A helical minibinder against bacterial ribosomal RNA small subunit methyltransferase E

The starting design was a 76-residue, three-helix minibinder that lay with its second helix across two helices of the target, ribosomal RNA small subunit methyltransferase E. All structures and binding effects described here were computed, not measured.

Target sequence: MRAGARRRRPCYGPAMPATPAWPPASTPRLFVDTPLGPDAAPVVDGAAAHYLLHVMRLKSGDPLLLFDNRSGEWLATVADAGKRALTVRIERRMRAIEAVPDLWLCFAPVKKARLDWIIEKATELGVARLQPVITERTIVERVKRERLEAQIVEACEQCGRTALPALAEPVKLPALLRDWPEDRALLFADEAGGAPFGTVDAPAPAAILTGPEGGFTERERAALLACPAVRRIALGPRILRAETAAVAATALWMAQHGDWGTAAGKVSPEA

Starting binder sequence: DDDDDDDEYEREYRRYQREADRLIDRIYDRGIKNKKFLRILYRLYKIVRQFKYDDDVREFKEQIQDVVRELRELLR

The predicted pose of the binder on its target:
Amino acid sequence: MRAGARRRRPCYGPAMPATPAWPPASTPRLFVDTPLGPDAAPVVDGAAAHYLLHVMRLKSGDPLLLFDNRSGEWLATVADAGKRALTVRIERRMRAIEAVPDLWLCFAPVKKARLDWIIEKATELGVARLQPVITERTIVERVKRERLEAQIVEACEQCGRTALPALAEPVKLPALLRDWPEDRALLFADEAGGAPFGTVDAPAPAAILTGPEGGFTERERAALLACPAVRRIALGPRILRAETAAVAATALWMAQHGDWGTAAGKVSPEA
Amino acid sequence: DDDDDDDEYEREYRRYQREADRLIDRIYDRGIKNKKFLRILYRLYKIVRQFKYDDDVREFKEQIQDVVRELRELLR
């Protein structure tokens, strides 16, 4: 009954199957808020541990990918699968921390569903900083920071970023402009006018400003136009909703000045 | 009144969360671990993570219901 296993030679067919890739494509990828490194022994707890232990059903020896917004992405294995926490063994670094283009997205907060979309998509597009800006026509009074931070982490876990965008505290538009950095162009998506985006030279460091659903008041517009760093841009001939303008301007900037000339997934694992 | 409605939505959310757990067990028992299933599991984790930080529970009930529907579809 115990015939020796035949070697992996297929009969007249295709080449022998390759060794399955490691880690498997099913390997979960999560952010941890503790420094990683070759000697780190992080403990995962809370909602992440529940997900890994009880939803994904990881056991000792199973792989996971971790990143820390500091050192890159690391391959790890489960060392101890406790009831409410797990410890991991760091195996090796898979990717260095990325350098994202120095682009800020300054946006007037909009209602929750559209705000969530802006945060998710701007993160996917590679912005370095998300800056909420309170304008006269902003109707959303409170932005719950912890909720937005969780959405940023989720977007990074899903899109493969190893560097989180910074989430700035909300600032009123007059204060933003008063303190605006001299060397950072501020691309103002102005429905009342502006140069076609492709004609505006605004390499990093740069920022994009989009307004609330009701737009900017005349007072606000005058203040923006008085700011020497401002470059007025047009985003085509149709009126865009705030979230559409934010994503479109970011994508155009990334194509023209950002990192869209770099092939995806080609970052060296050594940095 | 809003607090009372939120309590009802939270109880419904918890009920659907428990149903999702049962469906996940059944999907694993069938040996299913495909890309679609894994995306649903991550979306459930996203909902659970966000629920902790949000004052408005009504939206999360609808999101967890969608997860349950998709899990049921995998079992068909």
């Amino acid at each position: 009954m115990r015939a020796g296993a035949r070697r992996r030679r297929p009969c007249y067919g295709p080449a022998m199957p390759a060794t399955p890739a490691w880690p498997p494509a099913s390997t979960p990828r999560l952010f941890v808020d503790t420094p990683l490194g070759p000697d780190a022994a992080p403990v995962v707890d809370g909602a992440a541990a529940h997900y890994l232990l009880h939803v994904m059903r990881l056991k000792s020896g199973d792989p996971l990918l971790l990143f820390d917004n500091r050192s890159g992405e690391w391959l790890a294995t489960v060392a101890d699968a406790g009831k409410r926490a797990l410890t991991v063994r760091i195996e090796r670094r898979m990717r260095a921390i990325e350098a994202v283009p120095d682009l800020w997205l300054c946006f007037a907060p909009v209602k929750k569903a559209r705000l969530d979309w802006i945060i998710e998509k701007a993160t996917e597009l590679g912005v370095a900083r998300l800056q909420p800006v309170i304008t006269e026509r902003t109707i959303v009074e409170r932005v719950k920071r912890e909720r937005l931070e969780a959405q940023i982490v989720e977007a990074c876990e899903q899109c493969g970023r190893t560097a989180l965008p910074a989430l700035a505290e909300p600032v009123k538009l007059p204060a933003l402009l008063r303190d605006w950095p001299e060397d950072r162009a501020l691309l103002f998506a102005d429905e009342a006018g502006g140069a076609p985006f492709g004609t505006v030279d605004a390499p990093a460091p740069a920022a994009i400003l989009t307004g609330p659903e009701g737009g900017f008041t005349e007072r606000e517009r005058a203040a923006l136009l008085a700011c020497p760093a401002v470059r007025r841009i047009a985003l085509g001939p149709r009126i865009l909703r705030a979230e559409t303008a934010a994503v479109a301007a970011t994508a155009l900037w990334m194509a023209q000045h950002g990192d869209w000339g770099t092939a995806a997934g080609k970052v060296s694992p050594e940095a | 009144d809003d607090d009372d409605d939120d309590d009802e939505y939270e109880r419904e959310y918890r009920r659907y969360q428990r149903e999702a757990d049962r469906l996940i067990d059944r999907i694993y028992d069938r040996g299913i671990k495909n890309k679609k299933f894994l995306r649903i599991l991550y979306r459930l984790y996203k909902i659970v993570r966000q629920f902790k930080y949000d004052d408005d529970v009504r939206e999360f009930k609808e999101q967890i219901q969608d997860v349950v529907r998709e899990l049921r579809e995998l079992l068909r």

At one end, binder Tyr28, Leu38 and Leu41 gathered around target Val55 and Met56, and binder Asp25 paired with target Arg57. Centrally, binder Tyr42 and Tyr45 met target Tyr51. At the other end, binder Tyr53 and Asp54 engaged target Arg147. Each variant mutated the incumbent, the best binder so far, and was compared with it.

Variant 1. K33F and V48L replaced residues without steady target contacts, while L41G removed a leucine resting on target Val55 and Met56. Predicted affinity was higher, and this became the incumbent. Binder Phe33 reached target Ser26, Leu48 met target His50, and Gly41 only grazed the surface. Binder Asp21 also hydrogen-bonded to target His50, and Ile24 settled against target Val55. Broader nonpolar coverage may have outweighed the lost leucine.

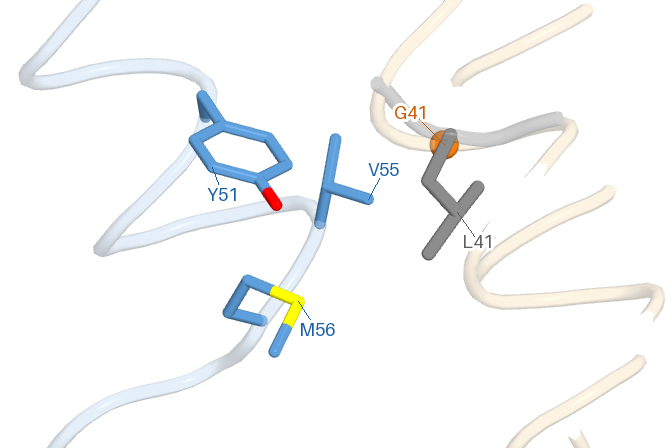
L41G beside target Tyr51, Val55 and Met56, with the old side chain gray, the new one orange and target residues blue. Dashes in these pictures mark polar contacts in a single prediction; the text counts only contacts that most of the models share.

Variant 2. L44T, K46S and Q50D altered a leucine skimming target His50 and Val55, a lysine lying against target Glu154, and a glutamine hydrogen-bonded to that glutamate. The result was a predicted loss, and the incumbent stayed. Binder Ser46 hydrogen-bonded to target Glu154 and Asp50 to target Gln151, but Asp50 also brought negative charge near Glu154. That repulsion could have contributed, as could the disappearance of binder Asp21's hydrogen bond.

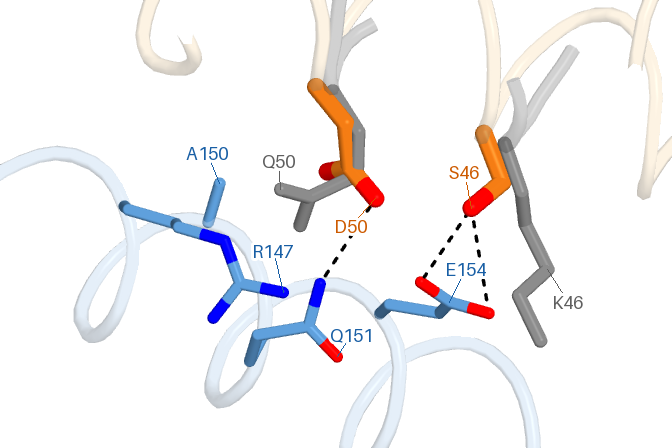
Q50D and K46S near target Gln151 and Glu154.

Variant 3. I24R changed the isoleucine on target Val55, L44Q the leucine near target His50 and Val55, and Y45F the tyrosine nestled among target Leu30, Ala47, Ala48 and Tyr51. The combination was computed to be unfavorable and was dropped. Binder Arg24 and Phe45 kept the same neighbors, while Gln44 only brushed target His50. Elsewhere, binder Tyr28 lost its hydrogen bond to the target Val55 backbone, and binder Phe33 and Leu38 left target Ser26, suggesting that this end had loosened.

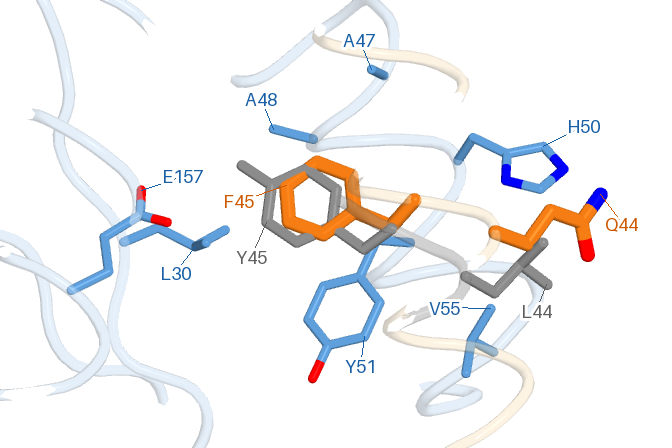
Y45F and L44Q with target Leu30, Ala47, Ala48, His50, Tyr51 and Val55.

Variant 4. L44Y enlarged the leucine near target His50 and Val55. R49H replaced an arginine that lay against target Glu154 and paired with Glu157, and E59K reversed a charge paired with target Lys112. A predicted gain made this the incumbent. Binder Tyr44 sat firmly against target His50 and Val55, His49 rested on target Ala150, and Lys59 approached the like-charged target Arg147. The ring at 44 plausibly filled space well enough to offset the lost salt bridges, although it was not tested alone.

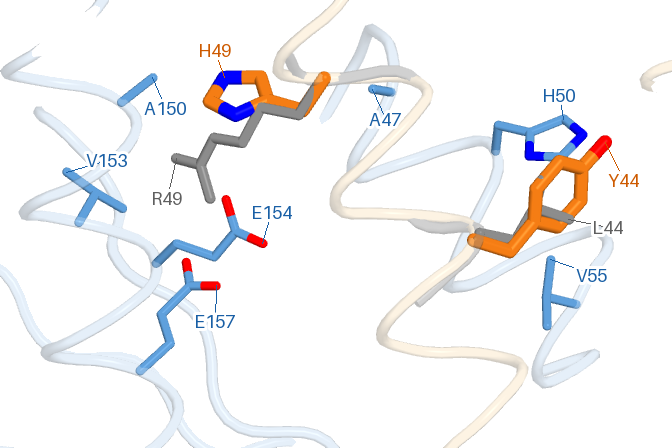
R49H and L44Y with target His50, Val55, Ala150, Glu154 and Glu157.

Variant 5. I24M and D25F changed the residues touching target Val55 and Arg57, respectively, and Y45F removed the hydroxyl from the tyrosine beside target Tyr51. Predicted affinity was far lower, and the variant was discarded. No reliable binding arrangement emerged. Phenylalanine at 45 had remained docked in variant 3, so losing binder Asp25's salt bridge may have added to the damage.

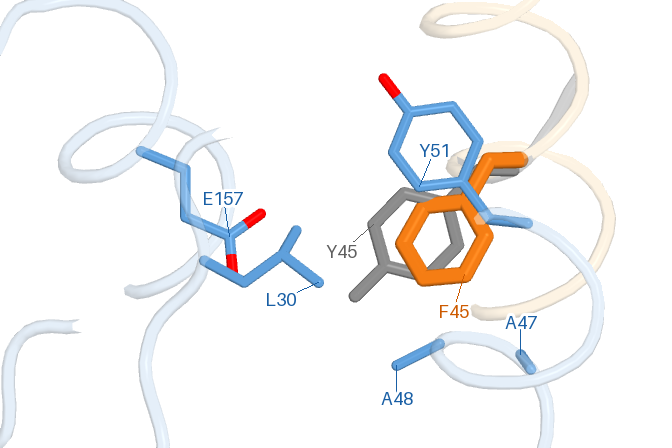
Y45F, overlaid on the incumbent's pose, with target Leu30, Ala47, Ala48 and Tyr51.

Variant 6. I24L altered the contact with target Val55, and D54E lengthened an aspartate paired with target Lys112 and Arg147. Y28S replaced a tyrosine that leaned on target Arg57 and hydrogen-bonded to the Val55 and Met56 backbone. A large predicted loss left the incumbent in place. Binder Leu24 kept its contact and Glu54 its salt bridges, whereas Ser28 still touched target Arg57 but made neither backbone bond. Serine was probably too short to reach.

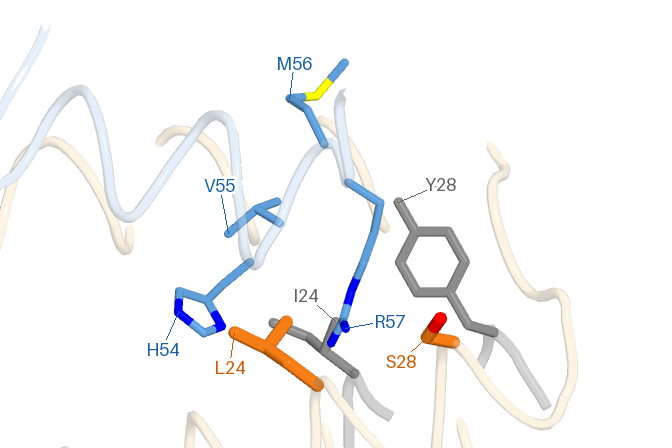
Y28S and I24L near target His54, Val55, Met56 and Arg57.

Variant 7. F33Q replaced the ring on target Ser26 and Met56, and L48A shortened the leucine on target His50. Y42F changed a tyrosine that adjoined target Tyr51 and Gln158 and hydrogen-bonded to Glu157 and the Glu154 backbone. Predicted affinity was essentially unchanged, so the incumbent stood. Binder Gln33 and Ala48 made little contact, and Phe42 stayed seated without hydrogen bonds. New interactions may have compensated: binder Tyr45 hydrogen-bonded to target Glu157, and binder Lys46 paired with target Glu120.

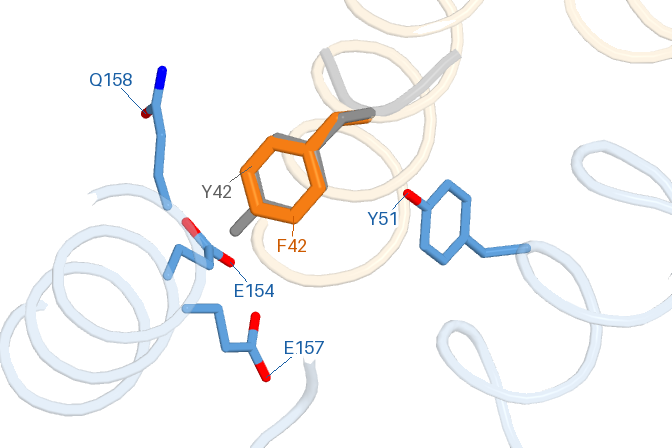
Y42F among target Tyr51, Glu154, Glu157 and Gln158.

Variant 8. Q17N shortened a glutamine with no steady target contact, and Y28H exchanged the tyrosine bonded to the target Val55 and Met56 backbone. The pair was computed to be favorable and was carried forward. Binder Asn17 remained clear of the target, while His28 retained the Val55 bond and the contact with target Arg57. Binder Phe37 moved onto target Val55 as Phe33 left target Ser26. The smaller ring may have allowed a closer fit while still supplying a hydrogen bond.

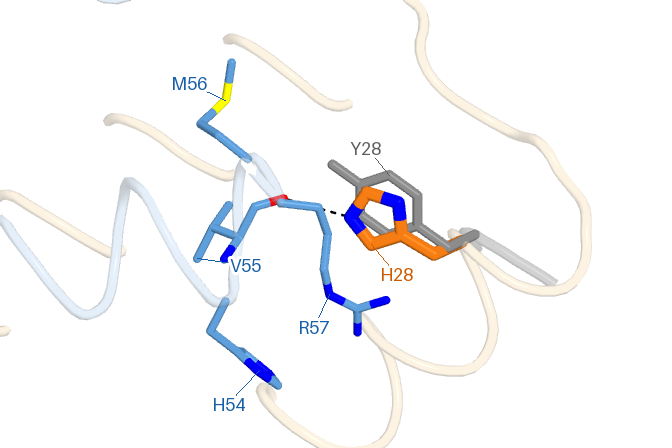
Y28H beside target Val55, Met56 and Arg57.

Variant 9. K35E and E62D changed residues away from the interface, and K46R the lysine against target Glu154. With no appreciable predicted change, the incumbent was retained. Binder Glu35 and Asp62 formed no lasting contacts, while Arg46 added a salt bridge to target Glu154. Exposed ion pairs often yield little because water competes for both charges, which may have applied here.

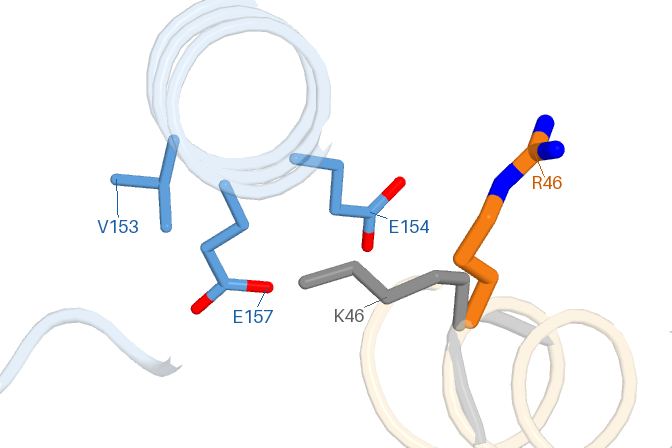
K46R near target Val153, Glu154 and Glu157.

Variant 10. I24V trimmed the isoleucine on target Val55, K46R changed the lysine on target Glu154, and K59D reversed the charge near target Arg147. The mutations were computed to be about neutral and were not kept. Binder Val24 shifted to target His54, Arg46 paired with target Glu154, and Asp59 grazed target Lys112. Binder Asp56 took over Asp55's salt bridge to that lysine, suggesting that these charges could rearrange at little cost.

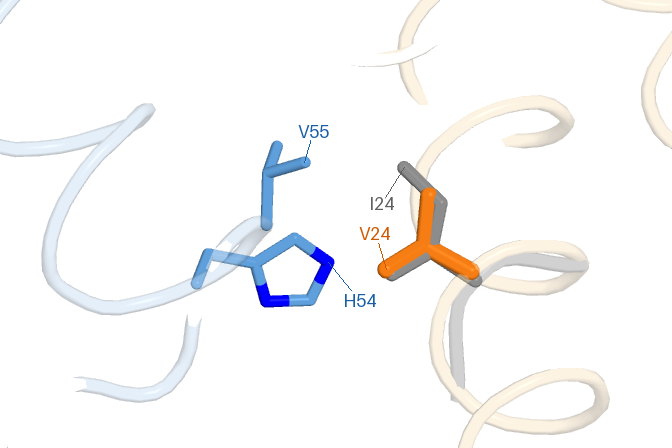
I24V beside target His54 and Val55.

Variant 11. Y44T replaced the ring on target His50 and Val55, and Y53E the ring on target Glu146, Arg147 and Ala150. The predicted loss was large, and the incumbent remained. The binder could not be placed with certainty. Removing both rings presumably cost substantial buried surface, and a glutamate at 53 might also have repelled target Glu146.

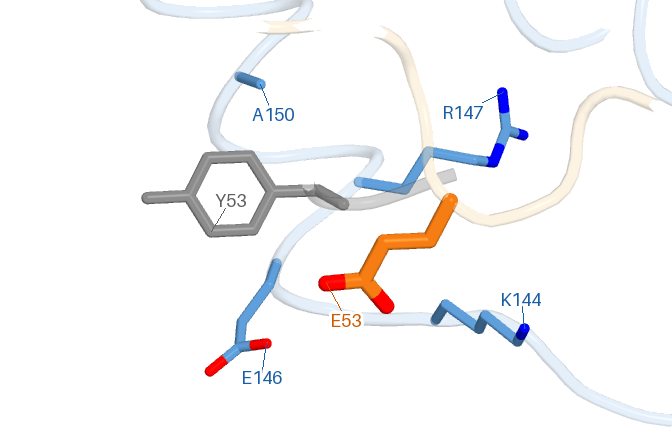
Y53E, overlaid on the incumbent's pose, with target Lys144, Glu146, Arg147 and Ala150.

Variant 12. D25L removed the charge paired with target Arg57, H28K replaced the histidine bonded to the target Val55 backbone, and Y45I changed the tyrosine among target Leu30, Ala47, Ala48 and Tyr51. This set was computed to be strongly unfavorable and was rejected. Its docking was uncertain. Swapping a salt bridge for a positive charge near target Arg57 could have hurt, as could losing the ring at 45.

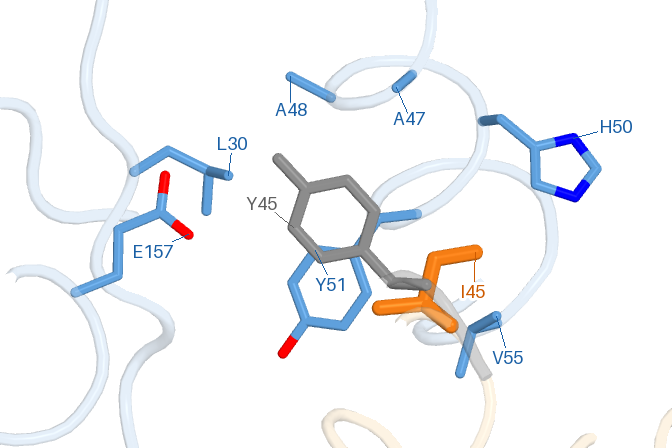
Y45I with target Leu30, Ala47, Ala48 and Tyr51.

Variant 13. H28R changed the histidine beside target Val55 and Arg57, Y44D the tyrosine on target His50 and Val55, and Q50R the glutamine bonded to target Glu154. Predicted affinity was lower, and none was adopted. Binder Arg28 hydrogen-bonded to the target Val55 and Met56 backbone but sat near the like-charged Arg57. Binder Asp44 made only glancing contact. These drawbacks apparently outweighed new salt bridges from binder Arg50 to target Glu154 and from binder Asp29 to target Arg57.

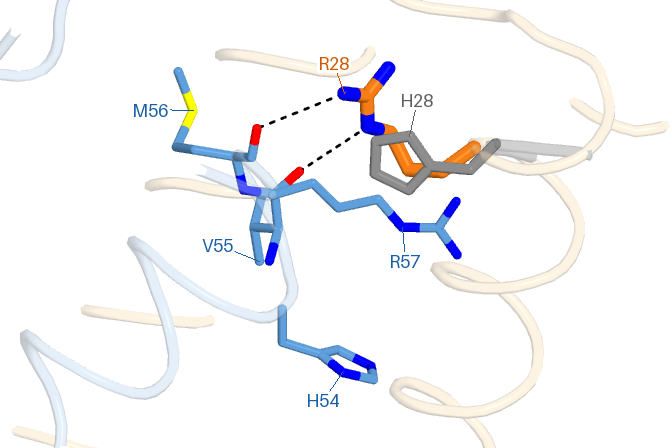
H28R beside target Val55, Met56 and Arg57.

Variant 14. K46R replaced the lysine on target Glu154, and I47V an isoleucine without steady target contact. Predicted affinity held level, as did the incumbent's place. Binder Val47 stayed off the target, Arg46 again paired with target Glu154, and binder Lys59 paired with target Asp116. Extra surface salt bridges again seemed to add little.

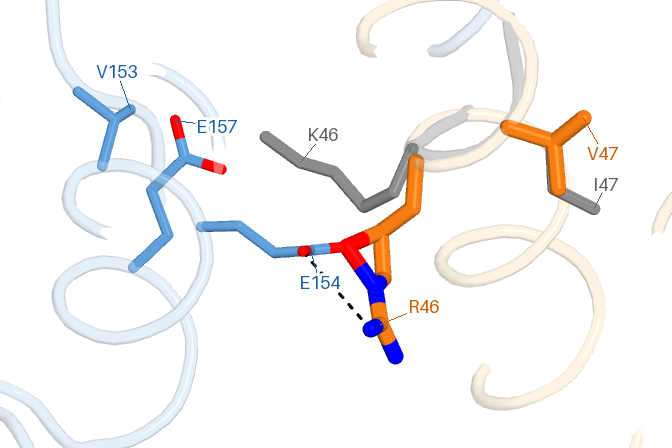
K46R and I47V with target Val153, Glu154 and Glu157.

The best design was variant 8, which carried Q17N, Y28H, K33F, L41G, L44Y, V48L, R49H and E59K. Its predicted affinity was far higher than that of the starting design, and its interface was modelled with confidence.

Final binder sequence: DDDDDDDEYEREYRRYNREADRLIDRIHDRGIFNKKFLRIGYRYYKILHQFKYDDDVRKFKEQIQDVVRELRELLR

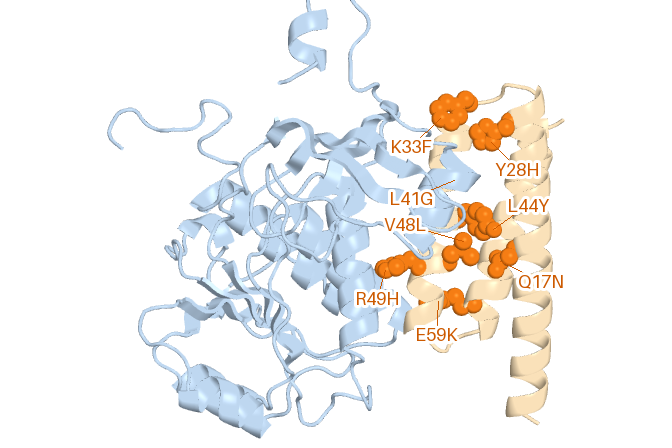
The final complex, with the target pale blue, the binder pale orange and side chains that differ from the start as orange spheres.

Mutations were always tested in groups, so preferences at single positions were inferred. The predictions favored tyrosine at binder position 44 over target His50 and Val55, at 45 among target Leu30, Ala47, Ala48 and Tyr51, and at 53 over target Glu146, Arg147 and Ala150. Position 42 accepted either tyrosine or phenylalanine against target Tyr51. Position 28 was best served by a compact ring able to hydrogen-bond to the target Val55 backbone. Acidic side chains suited position 25, facing target Arg57, and the loop at 54 and 55, facing target Lys112, Lys144 and Arg147.

The predictions argued against small polar residues at 44, any tested replacement of Tyr45, serine or a positive charge at 28, nonpolar residues at 25, and acids at 50 or 53. Additional salt bridges to target Glu154 brought no evident predicted benefit.